Mutating an antibody Fv against a four-helix bundle copper-binding protein

The target is a four-helix bundle copper-binding protein from Niabella, possibly one domain of it: METFGNRMAELLNRCAAVCDHCAAACLKEKEVELLAACIEADMACAAVCRTTALLLELGIGEQNALLLCAEVCKHCADECNKHEHDHCRACTEICNECAVECGQSAVA

The starting Fv, numbered sequentially along each chain: VH: QVQLQESGPGLVKPSETLSLTCTVSGGSLKGYLWTWIRQPPGKGLEWIGYILVAVQDWYNPSLKSRVTISVDTSKSQFSLKLSSVTAADTAVYYCATDPSRRGYSSYAMGVWGHGTTVTVSS VL: DIQMTQSPSSVSASVGDRVTITCRASQGVSSKLAWYQQKPGKAPKLLIYAANSLQSGVPSRFSGSGSGTDFTLTISSLQPEDFATYYCQQYTYLPYTFGQGTKVEIK

Here is the predicted structure of the unmutated complex.
């Protein structure tokens, strides 16, 4: 049986990977300039998710990290949701999940 | 057991603000997605938005410019305000939540209020 | 927005019949799909969440299946209390969206 912390770290790392993939895939699209905001959001979200996973393991600054992660993931989901590419749709789904889960964990 | 009850005026004039309150009993407001959903007469259901207390709120883009969901933790209530209403906003309004503490991808609404009818008419 | 299209729009069936309702998403969604039952004048009641998970307190004659764009609610042996309208809902992508509903009538 997985603990809450193990599940959260798994989600955060999966979200980071999906965001990195989305950024890379966006750079290969024909009209990449229309995806610039999405790419920036992906990069920020991946960084914050990985940092949050680390801080949860260290037991340092957890609440603040989770709140920032929730905010950044929501922004990323909102930006990716403007586009219909498969990689943007995948990013939207996991970033919305991550935003809610991080927020719920921060206030528990 | 979490229980929900909507309240507010049943009749609202066009161009005014619709204001509804959902009273929550049997549980804490924190950690749940407190949701508003509406159903126009004889039609299907439309998700309005939800709020995670002290964290964030999310809204249907079709309503985002006119809608606010807020929380009063001291009264165990969350509220819906919808500005500039028209006849199209006539509906039964429900508050709802996922009461499960599954803590992952399940945000299906397992608890609903009884619904309150709001009519927008001159 | 993801359009959720249910079929049939209505069905008449006898007690004991197997009833199948389908829900098709305009784009692929994950397993974050729910089924609700709504009786006249009442709030919707959650039956199935996560495409195939039975909500607590719901009779086992209800089951859900499907993935991607095509989802199904099955009532294995229709009972008189199952007269209602059934809605699917995707909760994968915002805004969350519901199907138009399927009315089940008992002959």
């Amino acid at each position: 049986m997985e603990t809450f912390g193990n599940r959260m770290a798994e989600l955060l790392n999966r979200c980071a990977a999906v965001c990195d993939h989305c950024a890379a895939a966006c750079l290969k699209e024909k009209e990449v300039e229309l995806l610039a905001a999405c790419i920036e959001a992906d990069m920020a979200c991946a960084a914050v998710c990985r940092t949050t996973a680390l801080l949860l393991e260290l037991g340092i600054g957890e609440q603040n990290a989770l709140l920032l992660c929730a905010e950044v993931c929501k922004h990323c989901a909102d930006e990716c949701n403007k586009h219909e590419h498969d990689h943007c749709r995948a990013c939207t789904e996991i970033c919305n999940e991550c935003a809610v889960e991080c927020g719920q964990s921060a206030v528990a | 057991q979490v229980q929900l009850q909507e309240s507010g005026p049943g009749l609202v004039k066009p161009s005014e603000t619709l204001s509804l309150t959902c009273t929550v009993s049997g549980g804490s407001l924190k950690g749940y997605l407190w949701t508003w959903i509406r159903q126009p007469p004889g039609k299907g259901l439309e998700w309005i938005g939800y709020i995670l207390v002290a964290v964030q709120d999310w809204y249907n883009p079709s309503l985002k410019s006119r809608v606010t969901i807020s929380v009063d933790t001291s009264k165990s209530q969350f509220s819906l305000k919808l500005s500039s209403v028209t006849a199209a906003d006539t509906a039964v309004y429900y508050c709802a939540t996922d009461p499960s503490r599954r803590g992952y991808s399940s945000y299906a609404m397992g608890v609903w209020g009884h619904g309150t009818t709001v009519t927008v008419s001159s | 927005d993801i359009q959720m299209t249910q079929s049939p729009s209505s069905v008449s069936a006898s007690v004991g019949d197997r009833v199948t309702i389908t829900c098709r998403a305009s784009q692929g969604v994950s397993s974050k799909l729910a089924w609700y039952q709504q009786k006249p004048g009442k709030a919707p009641k959650l039956l199935i969440y996560a495409a195939n998970s039975l909500q607590s307190g719901v009779p086992s004659r209800f089951s859900g299946s499907g993935s991607g764009t095509d989802f199904t609610l099955t009532i294995s042996s229709l009972q008189p209390e199952d007269f209602a309208t059934y809605y699917c809902q995707q909760y994968t992508y915002l805004p969350y969206t519901f199907g138009q509903g399927t009315k089940v009538e008992i002959k």

Every structure and effect here is a computed prediction, not an experimental measurement.

1. We begin with light-chain T92G, in CDR-L3, where the threonine rests against target E93. The predicted effect is strongly negative. No reliable bound structure emerges, perhaps because glycine both gives up that contact and loosens the loop.

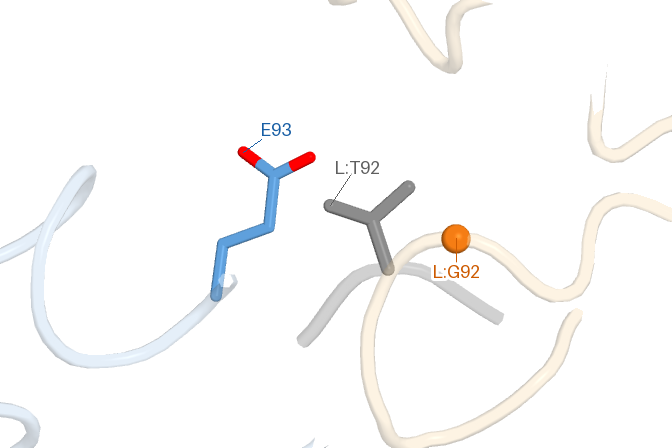
Light-chain T92G beside target E93, with the old side chain gray, the new one orange and target residues blue. Here and below, any dashes link polar atoms that lie close in one sampled model; some don't hold up in repeat predictions, and the text doesn't count them.

2. Next come heavy-chain G31V+Y104K and light-chain G28P+Y93Q. The two glycine backbones hydrogen-bond to target Q104 and R89, respectively. Heavy-chain Y104 lies against target R7, while light-chain Y93 covers target R89, T92 and E93 and hydrogen-bonds to the R89 backbone. Together they have a large negative predicted effect. The complex becomes uncertain, and with two glycines and two rings gone, we cannot single out a cause.

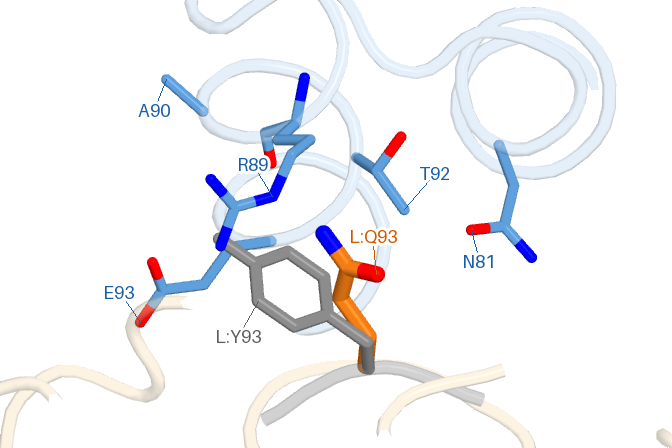
Light-chain Y93Q, overlaid on the earlier pose, near target R89, T92 and E93.

3. Heavy-chain S105A removes a hydroxyl in CDR-H3 that only grazes target E97 and E101. The predicted effect is negative. The Fv has no dependable placement, which such faint contacts hardly explain.

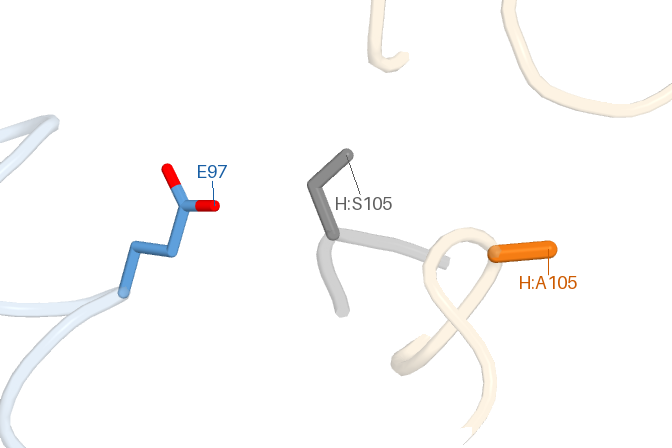
Heavy-chain S105A, overlaid on the earlier pose, near target E97.

4. Now we combine heavy-chain L33V+V53I with light-chain S30Y+K32R. Heavy-chain L33 packs against target V100, and V53 brushes target V107. Light-chain S30 hydrogen-bonds to target E93, and K32 forms a salt bridge with target E97. The prediction is strongly negative, with no trustworthy complex. Arginine keeps the charge, but valine may fall short, or tyrosine may crowd the serine's site.

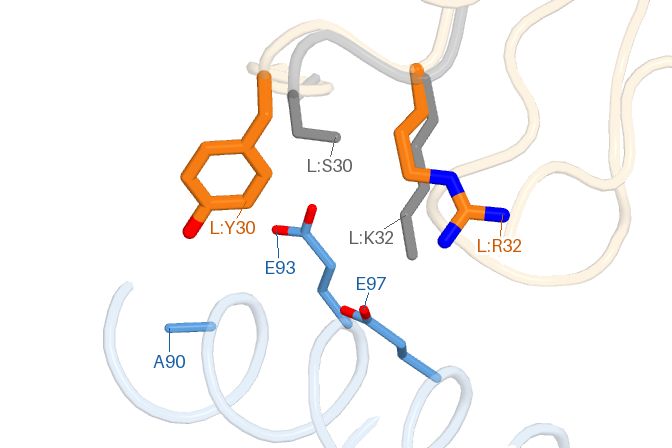
Light-chain S30Y+K32R, overlaid on the earlier pose, near target A90, E93 and E97.

5. Light-chain S30A takes away the CDR-L1 hydroxyl that bonds to target E93. Here the predicted effect is negative, and the bound position is unresolved. Alanine is nearly the same size as serine, so the missing hydrogen bond is the likely cost.

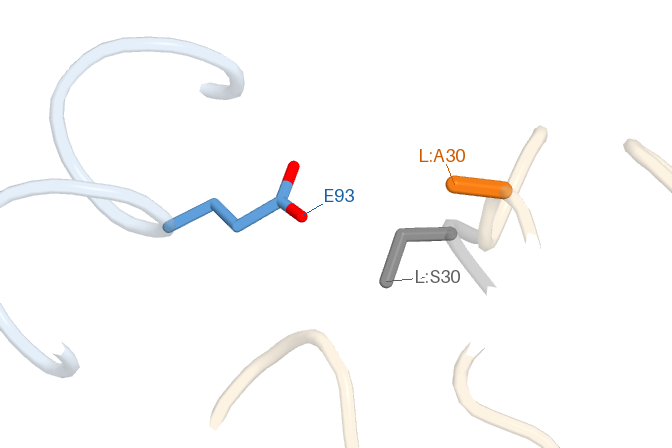
Light-chain S30A beside target E93.

6. In CDR-H2, heavy-chain V55T alters a valine that sits against target L67 and G103. The predicted effect is negative, and large. No convincing complex forms. Threonine has much the same shape, which suggests that this nonpolar patch tolerates a hydroxyl poorly.

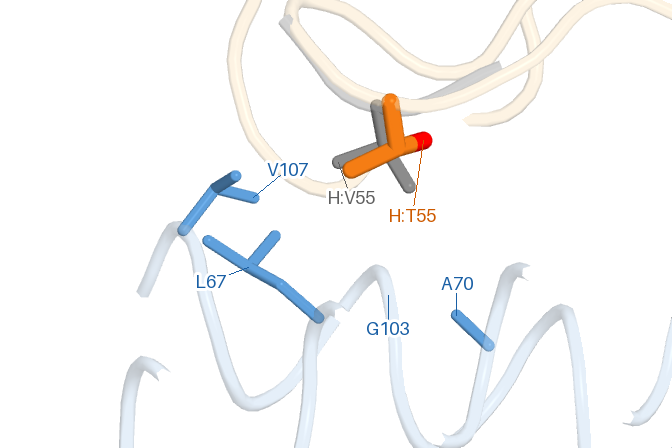
Heavy-chain V55T among target L67, A70, G103 and V107.

7. This trial joins heavy-chain G31D+D57S+Y107F to light-chain Q27L. Heavy-chain G31 bonds through its backbone to target Q104, D57 skims target K74, and Y107 touches target V100 while hydrogen-bonding to E101. Light-chain Q27 hydrogen-bonds to target R89. We get a strongly negative predicted effect and no settled pose. Two side chains lose their hydrogen-bonding groups, though the glycine replacement could matter as much.

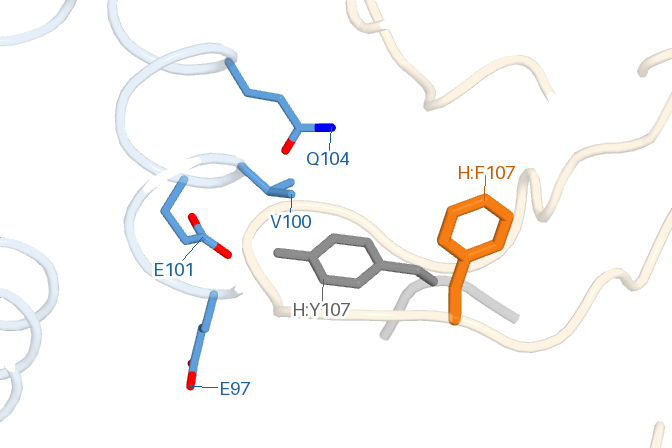
Heavy-chain Y107F near target E97, V100, E101 and Q104.

8. Heavy-chain G31D+Y50N+V55L+G103A touches all three heavy-chain loops. Their G31 and G103 backbones bond to target Q104 and R7, respectively; Y50 grazes target V100, and V55 meets target L67 and G103. The predicted effect is sharply negative. The placement is unreliable, possibly because the larger leucine or the replaced glycines disturb a close fit.

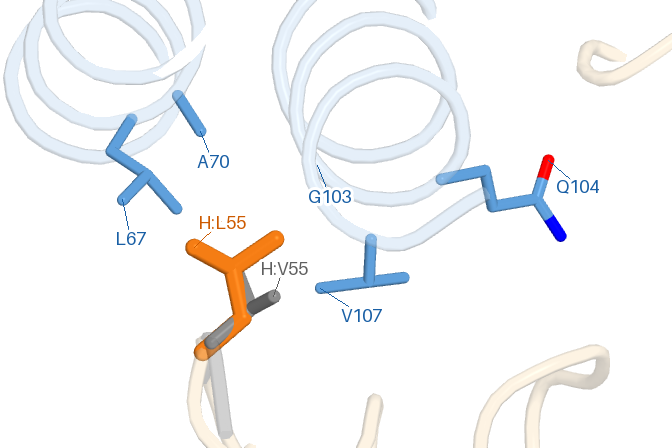
Heavy-chain V55L, overlaid on the earlier pose, near target L67, A70 and G103.

9. Heavy-chain Y107I replaces the CDR-H3 tyrosine that contacts target V100 and bonds to E101. Its predicted effect is negative, leaving no well-defined complex. Losing those contacts may hurt in this setting, or isoleucine's branch close to the backbone may suit the loop badly.

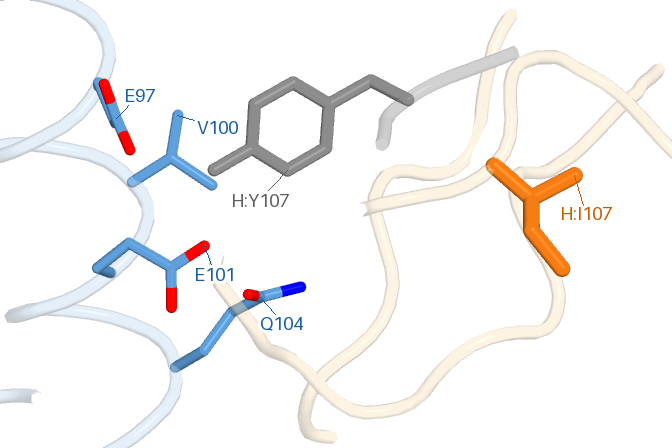
Heavy-chain Y107I, overlaid on the earlier pose, near target V100 and E101.

10. We turn to heavy-chain G31A+W58T+Y107L with light-chain L94F. Heavy-chain G31 bonds to target Q104, W58 lies against target K74 and V100, and Y107 contacts target V100 and E101. The light-chain L94 backbone bonds to target N81. A large negative effect is predicted, without a credible pose. Shrinking the tryptophan removes a broad surface, but its share of the loss is unknown.

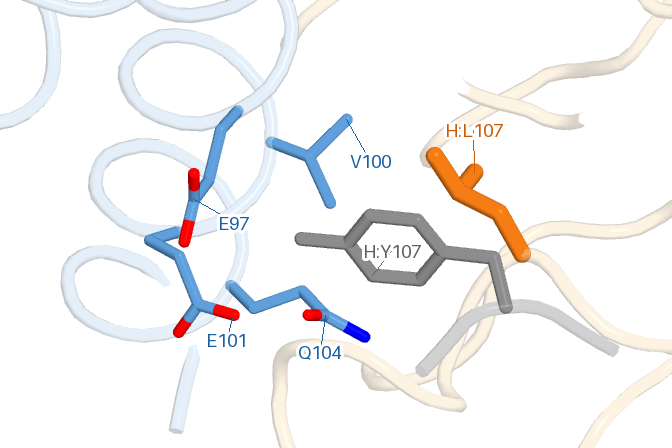
Heavy-chain Y107L near target E97, V100, E101 and Q104.

11. Heavy-chain L33Q changes the CDR-H1 leucine resting on target V100. The predicted effect is strongly negative. The model cannot place the Fv with confidence, plausibly because a valine offers glutamine's amide no partner to replace the water it sheds.

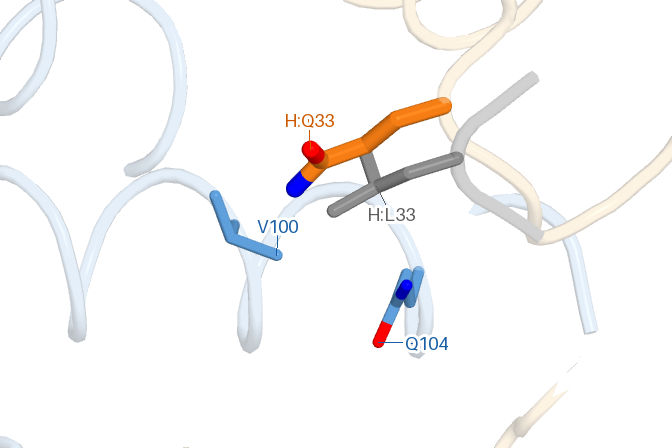
Heavy-chain L33Q beside target V100 and Q104.

12. Heavy-chain W58F puts a smaller ring where the CDR-H2 tryptophan spans target K74 and V100. This has a large negative predicted effect, and the complex is poorly defined. Aromatic character alone seems insufficient; covering both residues may take the full indole.

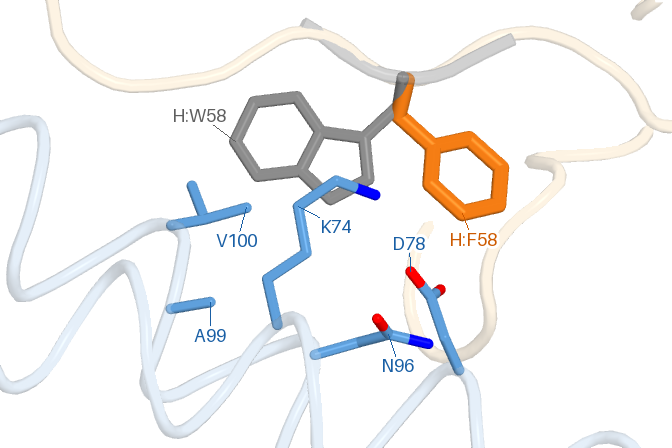
Heavy-chain W58F near target K74, N96, A99 and V100.

13. With light-chain S30R, we return to the serine bonded to target E93. The predicted effect is strongly negative. No firm pose appears, although arginine could in principle pair with glutamate. Taken with alanine, this suggests that the site wants a side chain both short and polar.

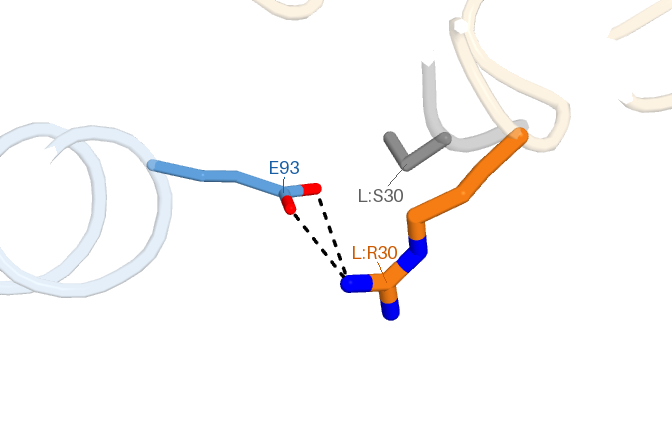
Light-chain S30R beside target E93.

14. Light-chain Y93F removes the hydroxyl from the CDR-L3 tyrosine that hydrogen-bonds to the target R89 backbone and packs against R89, T92 and E93. The predicted effect is positive. Phenylalanine keeps all three packing contacts without the hydrogen bond, so the ring appears to do the work, and the hydroxyl may not have repaid the cost of burial. This design replaces the starting Fv as the running best.

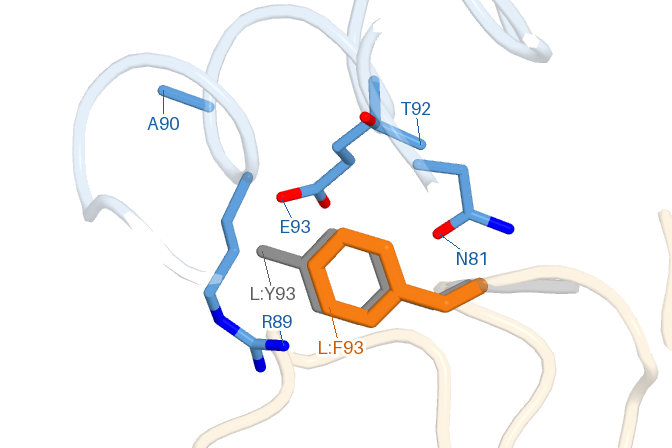
Light-chain Y93F near target N81, R89, T92 and E93.

15. Onto that design go heavy-chain R101N+Y104K and light-chain G28S+F93H. Heavy-chain R101 has no lasting target contact, while Y104 now touches target R7 and E101, with a backbone bond to the latter. Light-chain G28 bonds to target R89, and F93 covers target R89, T92 and E93. Against the running best, the predicted effect is strongly negative. The pose is uncertain; a more polar ring at light-chain 93 is one of several possible causes.

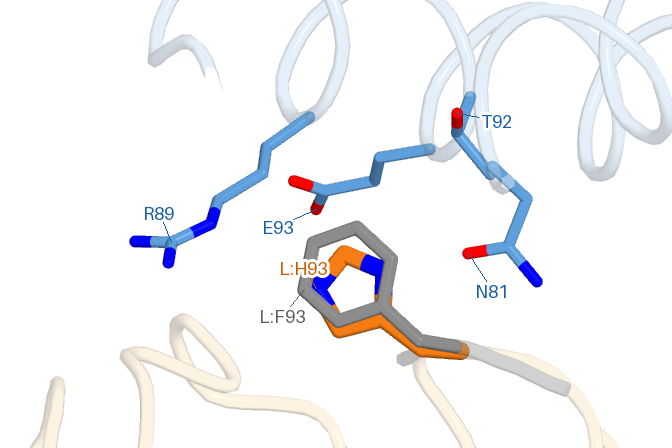
Light-chain F93H near target N81, R89, T92 and E93.

16. Consider heavy-chain Y50F+R102T+Y104F with light-chain T92N. Heavy-chain Y50 brushes target V100, R102 has no steady partner, and Y104 contacts target R7 and E101. Light-chain T92 rests on target E93. The predicted effect is negative by a wide margin.

Yet contacts are gained. Heavy-chain F50 packs against target V100, F104 spreads over target F4, R7, M8, L11 and E101, and R101 reaches target Q104; heavy-chain T102 stays unengaged. Meanwhile, heavy-chain V55 leaves target L67, light-chain N92 and S30 lose target E93, and light-chain G28 loses its bond to target R89. The new packing apparently fails to make up for those anchors.

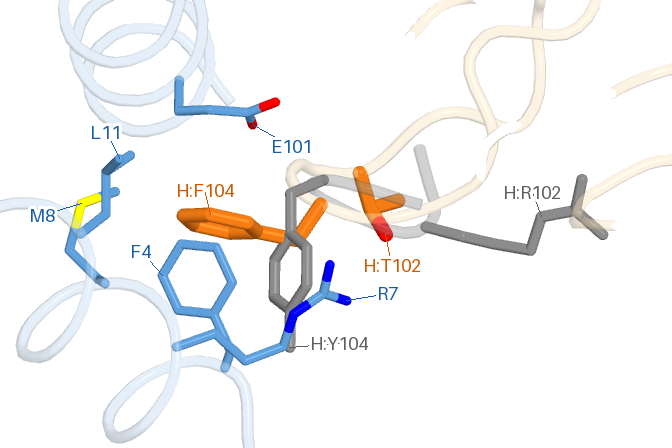
Heavy-chain Y104F+R102T, with the old binder overlaid on the new pose, near target F4, R7, M8, L11 and E101.

17. Light-chain L94F enlarges the CDR-L3 residue whose backbone bonds to target N81. The prediction is a large negative effect. The ring meets target N96, but the hydrogen bond disappears, suggesting that the extra bulk displaces the backbone.

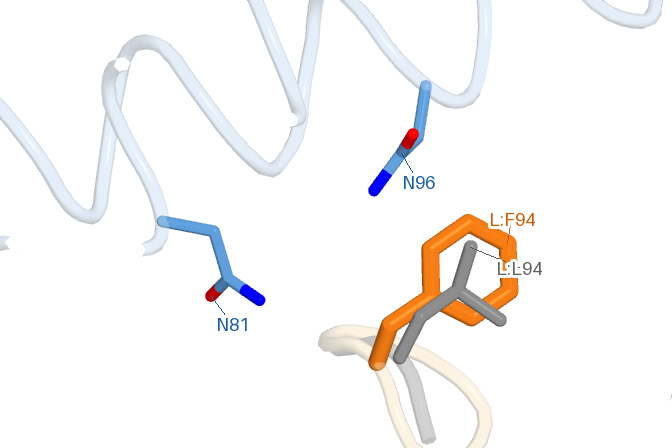
Light-chain L94F near target N81 and N96.

18. Here we have heavy-chain V53P+Q56L+Y107L with light-chain Y96L. Heavy-chain V53 grazes target V107, Q56 bonds to the target A70 backbone and leans on K74, and Y107 contacts target V100 and E101. Light-chain Y96 has no steady target contact. The predicted effect is strongly positive, making this the running best.

Heavy-chain L56 packs against target A70, E71 and K74, while the other three new residues make no lasting contact. Elsewhere, heavy-chain K30 reaches target V107, and light-chain K32 pairs with target E93. Leucine may suit the alanine and the aliphatic stems of the charged residues, and the other mutations may reshape the loops, but none is isolated. Heavy-chain Y107L also appeared in trial 10, so its company evidently matters.

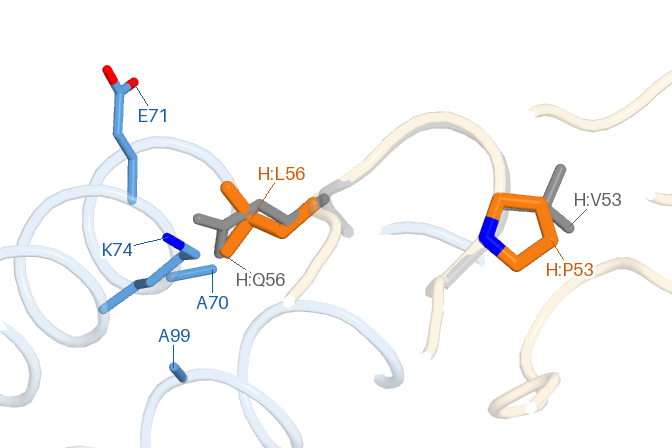
Heavy-chain Q56L+V53P near target A70, E71, K74 and A99.

The best design overall carries heavy-chain V53P+Q56L+Y107L and light-chain Y93F+Y96L, and is predicted to be far better than the start, with a confidently modelled interface: VH: QVQLQESGPGLVKPSETLSLTCTVSGGSLKGYLWTWIRQPPGKGLEWIGYILPAVLDWYNPSLKSRVTISVDTSKSQFSLKLSSVTAADTAVYYCATDPSRRGYSSLAMGVWGHGTTVTVSS VL: DIQMTQSPSSVSASVGDRVTITCRASQGVSSKLAWYQQKPGKAPKLLIYAANSLQSGVPSRFSGSGSGTDFTLTISSLQPEDFATYYCQQYTFLPLTFGQGTKVEIK

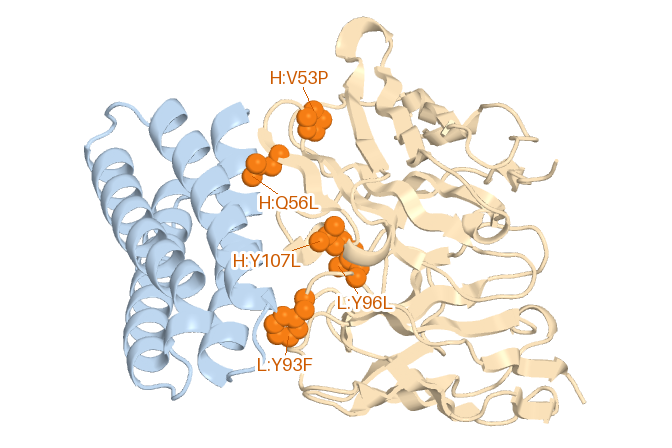
The whole final complex, with the target pale blue, the binder pale orange and side chains that differ from the start as orange spheres.

So what does this target want? On its helical face, the predictions favor well-fitted nonpolar side chains: heavy-chain L33 on target V100, V55 on target L67 and G103, and the full W58 ring across target K74 and V100. Heavy-chain L56 extends that surface, though it is supported only as part of a combination. CDR-H3 looks more adaptable: in the final model, heavy-chain Y104 lies on target N96, E97 and V100, and R102 pairs with target E101.

Around target R89 and E93, the predictions favor a nonpolar ring at light-chain 93, flanked by T92 and a small hydrogen-bonding serine at 30, with K32 supplying a salt bridge. Backbone bonds from light-chain G28 and L94 to target R89 and N81, and from heavy-chain G31 to target Q104, persist in the final model. The predictions argue against polar groups at heavy-chain 33 and 55, a smaller ring at heavy-chain 58, extra bulk at light-chain 30 and 94, and trading established contacts for new packing elsewhere.